# Reshaping a nanobody against the KH-like domain of Der

The target is the KH-like domain of the GTPase Der from Rhodopirellula baltica: SRVSTGELNRILRAAIEQHPPAMYQGRRPKIFYATQVSTEPPTVVVMCSDPKALTHDYQRYLIGWMRDHLPFGEVPIKLYMQQRS

The starting nanobody is: QVQLVESGGGLVQAGGSLRLSCAASGFTSRIINMAWFRRAPGKEREFVAAINWSRGDTFYTDSVKGRFTISRDHAKNTVSLQMNSLRPEDTAVYYCAALTITTRGGKFSFKTYWGQGTRVTVSA

Nothing here is measured; every structure and outcome is a prediction. Numbering runs sequentially along each chain, without an antibody scheme, and residues are the binder's unless marked as the target's.

The site centres on target strands carrying Phe32, Tyr33, Val37, Val45 and Tyr80, bordered by target Arg2, Arg13 and Arg84. At the start, framework residues Phe37 and Phe47 cover target Phe32 and Tyr33, CDR2 meets the helix around target Thr5, and CDR3 lies across target Val37 and Tyr80.

## 1. Positions 33 and 108

The variant with aspartate in place of Asn33 and tyrosine in place of Phe108 gives a large gain in predicted affinity. In CDR1, Asp33 keeps the hydrogen bond to target Tyr33. In CDR3, Tyr108 still rests on target Thr43 and Tyr80, leaves target Val37, and adds a hydrogen bond to target Ser38. Either the new hydroxyl or an acid near a basic rim could be responsible. This becomes the working design.

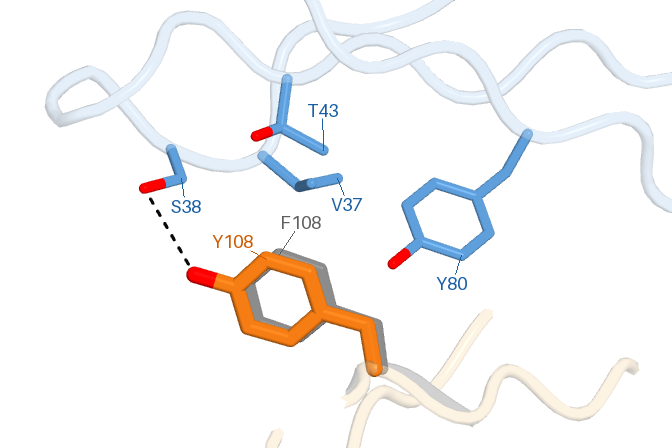
Tyrosine (orange) in place of Phe108 (gray), with target Val37, Ser38, Thr43 and Tyr80 (blue). These views use one predicted model apiece and draw its polar contacts as dashes; the discussion ignores those that don't recur across predictions.

## 2. Positions 32, 103 and 112

With valine in place of Ile32, isoleucine in place of Thr103 and aspartate in place of Thr112, the modelled binder is about as tight as the working design. Val32 still touches target Val37, and position 103 makes no lasting contact either way. Asp112 trades packing against target Met47 for a salt bridge to target Arg84, perhaps an even exchange. The changes are not kept.

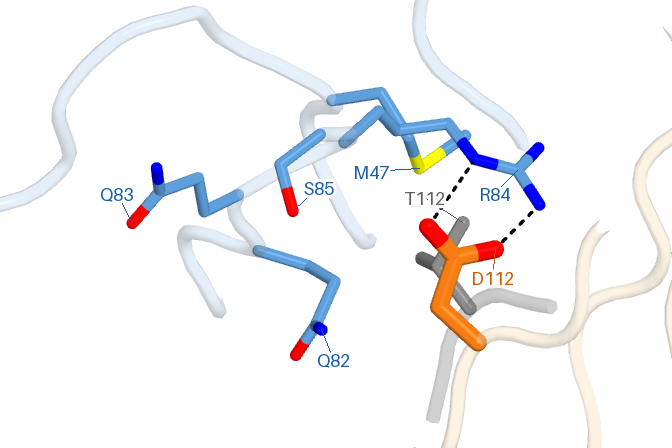
Aspartate in place of Thr112, near target Met47, Gln82 and Arg84.

## 3. Positions 32, 108 and 111

For valine in place of Ile32, proline in place of Tyr108 and serine in place of Lys111, predicted binding is flat. Val32 stays against target Val37, and position 111 only grazes target Gln82. Proline retains target Tyr80 but gives up target Ser38 and Thr43; the contacts do not explain why that is tolerated. The working design stands.

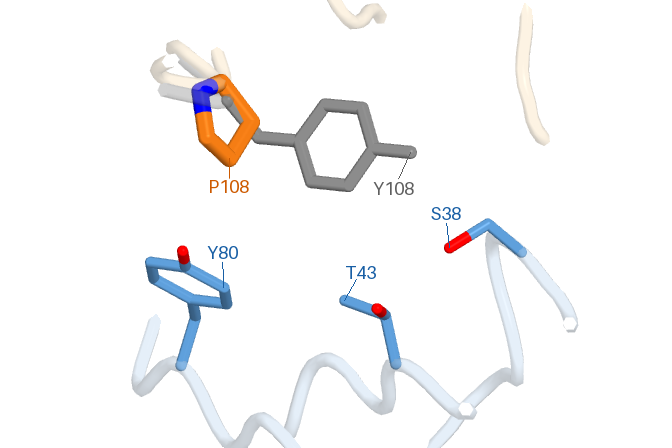
Proline in place of Tyr108, with target Ser38, Thr43 and Tyr80.

## 4. Positions 59 and 99

Tyrosine in place of Phe59, with isoleucine in place of Leu99, seems inconsequential for computed binding. The CDR2 ring still lies against target Thr5, Asn9 and Tyr33, and position 99 in CDR3 still meets target Met47. Both changes largely preserve the chemistry, and neither is carried forward.

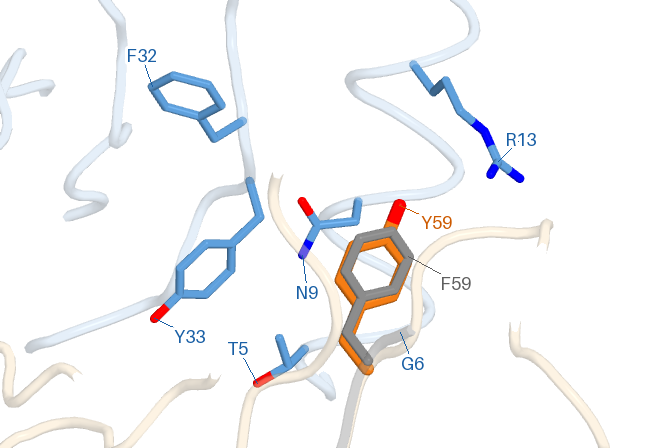
Tyrosine in place of Phe59, among target Thr5, Asn9, Arg13 and Tyr33.

## 5. Positions 32, 55 and 109

The variant with valine in place of Ile32, alanine in place of Arg55 and threonine in place of Ser109 is predicted to be a slightly better binder. Arg55 in CDR2 sits close to target Arg2, so alanine plausibly relieves a repulsion. Val32 keeps target Val37, and position 109 has no stable contact. Nearby, Asn52 gains hydrogen bonds to target Thr35 and the backbone of target Gln36. The credit cannot be apportioned, and all three changes enter the working design.

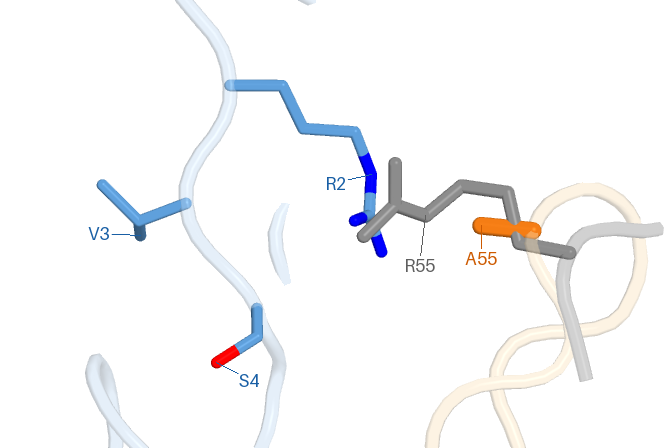
Alanine in place of Arg55, beside target Arg2, Val3 and Ser4.

## 6. Positions 111 and 112

Serine in place of Lys111 and aspartate in place of Thr112 leave predicted affinity about level. Position 111 has little contact to lose. Asp112 again pairs with target Arg84, here at the expense of threonine's hydrogen bonds to target Gln82 and the backbone of target Gln83. The salt bridge may merely repay that loss, and the working design is unchanged.

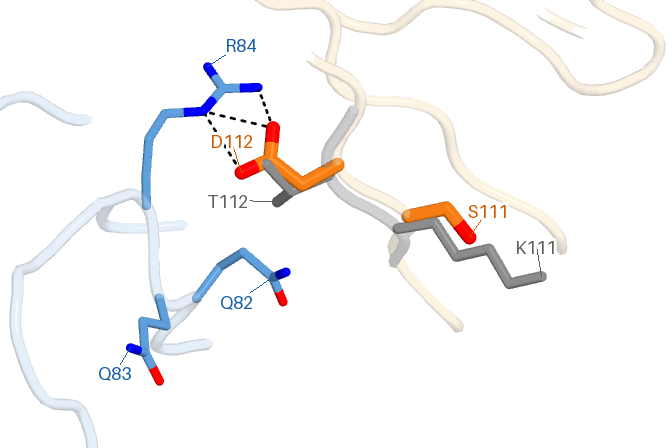
Aspartate in place of Thr112 and serine in place of Lys111, with target Gln82, Gln83 and Arg84.

## 7. Positions 101 and 103

With valine in place of Ile101 and isoleucine in place of Thr103, both in CDR3, the modelled binder is tighter than the working design. Val101 keeps the contact with target Val37, while Ile103 finds no steady partner. The gains appear elsewhere: Tyr108 reaches target Val37, Asp33 meets target Thr35, and the Gly106 backbone hydrogen-bonds to target Lys78. The smaller valine may let the loop settle closer. Both changes are kept.

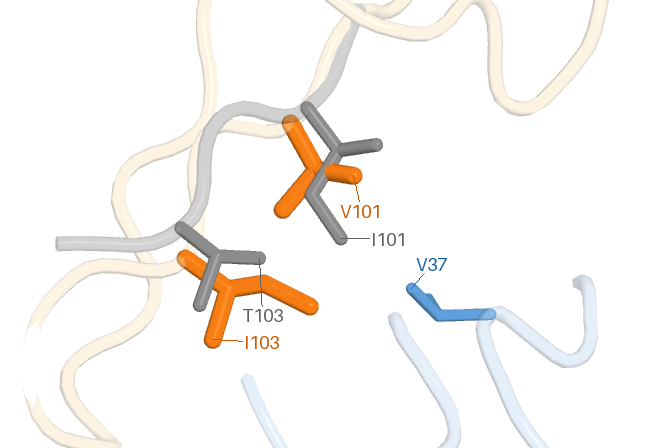
Valine in place of Ile101 and isoleucine in place of Thr103, with target Val37.

## 8. Positions 33 and 98

For tryptophan in place of Asp33 and aspartate in place of Ala98, predicted binding is sharply down. In the working design, Asp33 engages target Tyr33 and Thr35 and forms a salt bridge with target Arg84, which also bonds to the Ala98 backbone. The variant cannot be placed reliably on the target, so its contacts are unknown. Crowding of this polar cluster is a reasonable guess, and the variant is dropped.

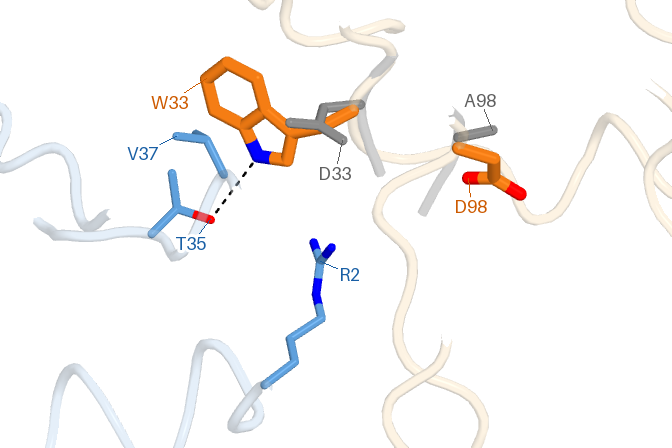
Tryptophan in place of Asp33 and aspartate in place of Ala98, with the old binder overlaid on the new pose, near target Arg2, Thr35 and Val37.

## 9. Positions 32 and 101

Isoleucine in place of both Val32 and Val101 appears unfavorable to computed binding. Ile32 still contacts target Val37, but Ile101 only brushes it. Asp33 and Asn52 lose their hold on target Thr35, and Arg30 loses its hydrogen bond to the backbone of target Val37. Together with variant 7, this suggests that less bulk seats the loops better, particularly at 101, though neither variant isolates it. The valines stay.

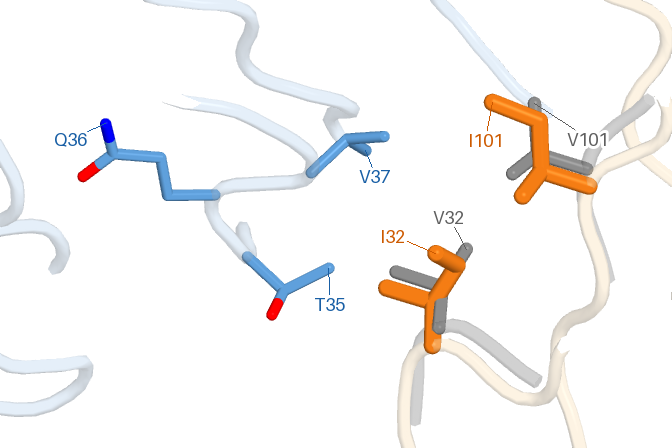
Isoleucine in place of Val32 and Val101, beside target Thr35, Gln36 and Val37.

## 10. Positions 55 and 108

The variant with aspartate in place of Ala55 and asparagine in place of Tyr108 is predicted to be a worse binder. Asp55 forms a salt bridge with target Arg2, but Asp57 loses its own, along with a hydrogen bond to target Thr5, so the acids may compete. Asn108 hydrogen-bonds to target Tyr80 yet abandons target Val37, Ser38, Thr43 and Lys78. Either change could be at fault, and neither is kept.

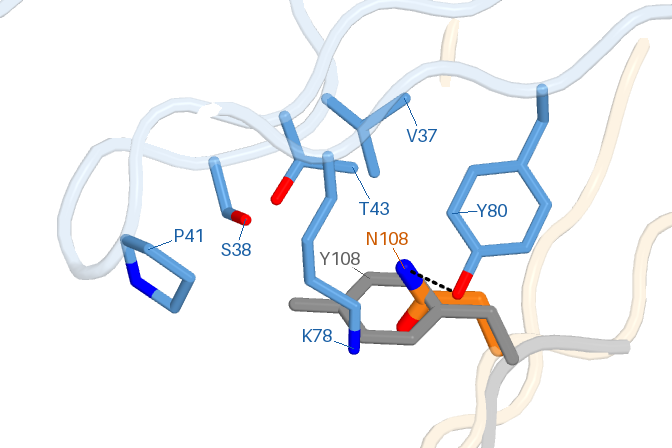
Asparagine in place of Tyr108, with target Val37, Ser38, Thr43, Lys78 and Tyr80.

## 11. Positions 30 and 112

Proline in place of Arg30 and aspartate in place of Thr112 give roughly equal predicted affinity. Proline forfeits the CDR1 hydrogen bond to the backbone of target Val37, which therefore looks dispensable. Asp112 swaps a hydrogen bond to target Gln82 for the salt bridge to target Arg84, again without net benefit. The working design stands.

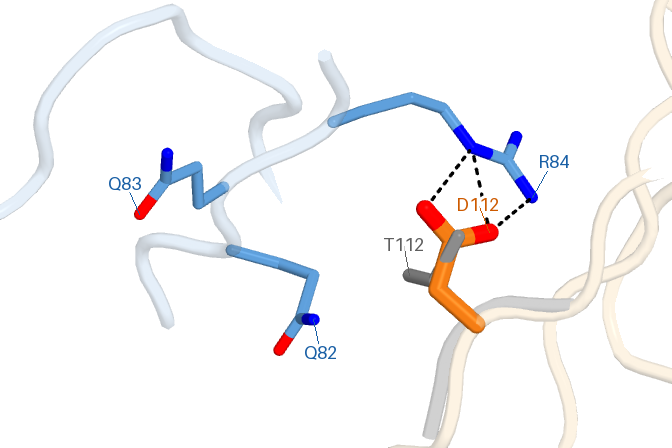
Aspartate in place of Thr112, with target Gln82, Gln83 and Arg84.

## 12. Positions 30, 52 and 108

With glutamate in place of Arg30 and arginine in place of both Asn52 and Tyr108, the modelled binder is looser than the working design. Glu30 lets go of target Val37. Arg52 preserves asparagine's hydrogen bonds but brings positive charge near target Arg2, and Arg108 keeps only the bond to target Ser38. Asp33 also loses its salt bridge to target Arg84. Repulsion and lost packing may both contribute, and the variant is set aside.

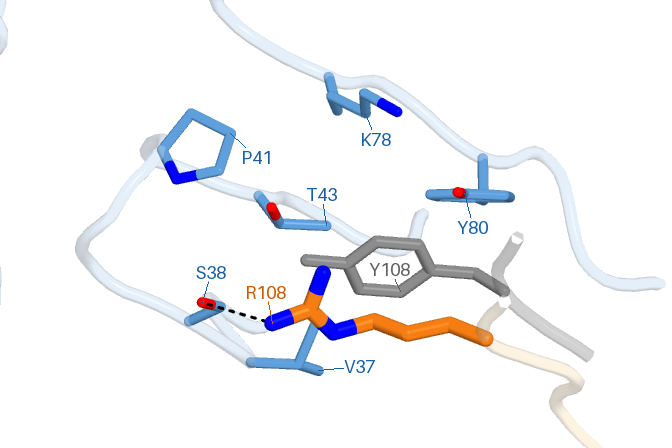
Arginine in place of Tyr108, with target Val37, Ser38, Thr43, Lys78 and Tyr80.

## 13. Positions 57 and 108

For asparagine in place of Asp57 and leucine in place of Tyr108, predicted binding falls steeply. Asp57 pairs with target Arg2 and hydrogen-bonds to the side chain and backbone of target Thr5, at the start of a helix, where a carboxylate is typically welcome. Asn57 merely touches that threonine, and Leu108 retains only target Tyr80. Since variant 3 tolerates a similar retreat at 108, suspicion falls on the lost acid, without proof. Neither change is kept.

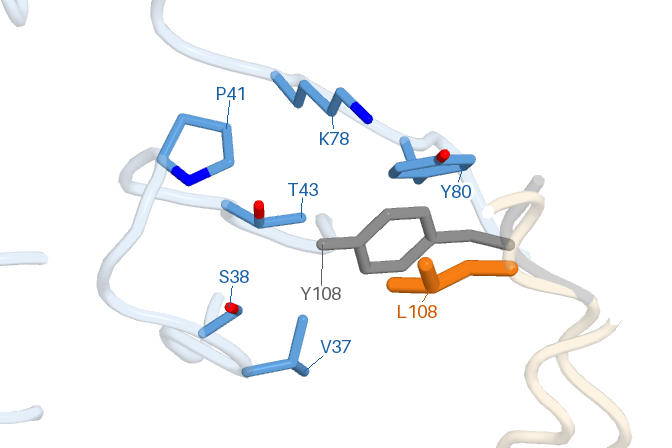
Leucine in place of Tyr108, with target Val37, Ser38, Thr43, Lys78 and Tyr80.

## 14. Positions 30 and 59

Phenylalanine in place of Arg30, with arginine in place of Phe59, appears strongly unfavorable to computed binding. Phe30 makes no lasting contact, but neither does the tolerated proline of variant 11, so Arg59 is the likelier cause. It gives up the ring's packing against target Thr5 and Tyr33 and sets a positive charge beside target Arg13. Phe37 also slips off target Tyr33, and Asp33 parts from target Arg84. The variant is discarded.

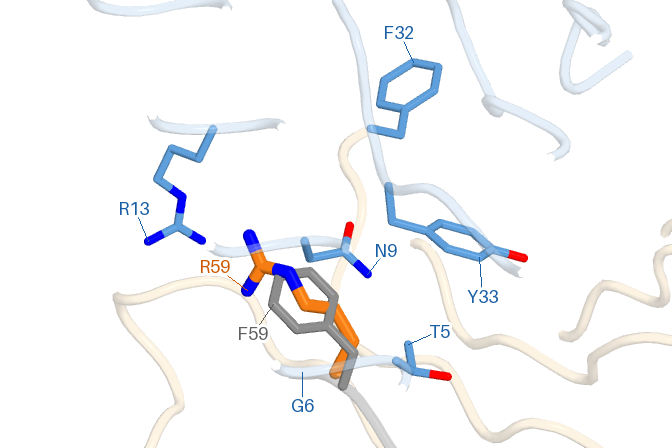
Arginine in place of Phe59, among target Thr5, Asn9, Arg13 and Tyr33.

## What this target wants

The best design is variant 7, predicted to bind far better than the start: QVQLVESGGGLVQAGGSLRLSCAASGFTSRIVDMAWFRRAPGKEREFVAAINWSAGDTFYTDSVKGRFTISRDHAKNTVSLQMNSLRPEDTAVYYCAALTVTIRGGKYTFKTYWGQGTRVTVSA

It carries Val32, Asp33, Ala55, Val101, Ile103, Tyr108 and Thr109.

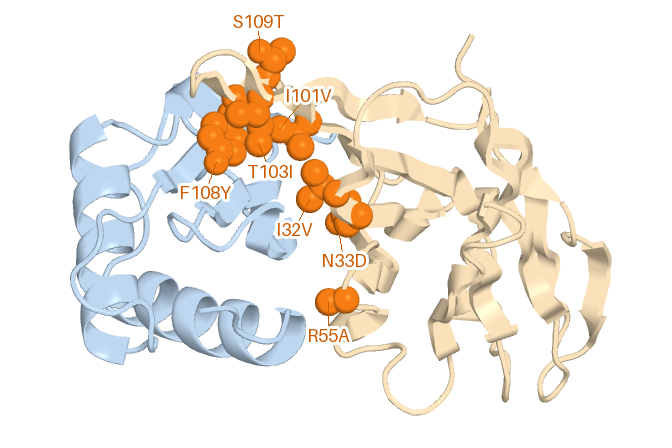
The final complex, with the target pale blue, the binder pale orange and the changed side chains as orange spheres.

The predictions favor an aromatic core, with Phe37, Phe47 and Phe59 around target Tyr33, and Tyr108 and Phe110 over target Val37 and Tyr80. Of these, only 59 and 108 are varied. Position 59 appears to accept phenylalanine or tyrosine, while tyrosine at 108 combines packing with hydrogen bonding, though one proline variant holds level. Beside target Val37, compact valines at 32 and 101 are preferred to a pair of isoleucines.

Around that core, the predictions favor acids facing the target's arginines: Asp33 for target Arg84, Asp57 for target Arg2 and the unvaried Asp62 for target Arg13. They also favor a small neutral residue at 55 and an uncharged hydrogen-bonding one at 52. Further salt bridges, at 55 or 112, bring no evident gain. Allowing that every change comes in company, the things to avoid are arginine at 52, 55 or 59, losing the acid at 57, and bulk at 33 combined with an acid at 98.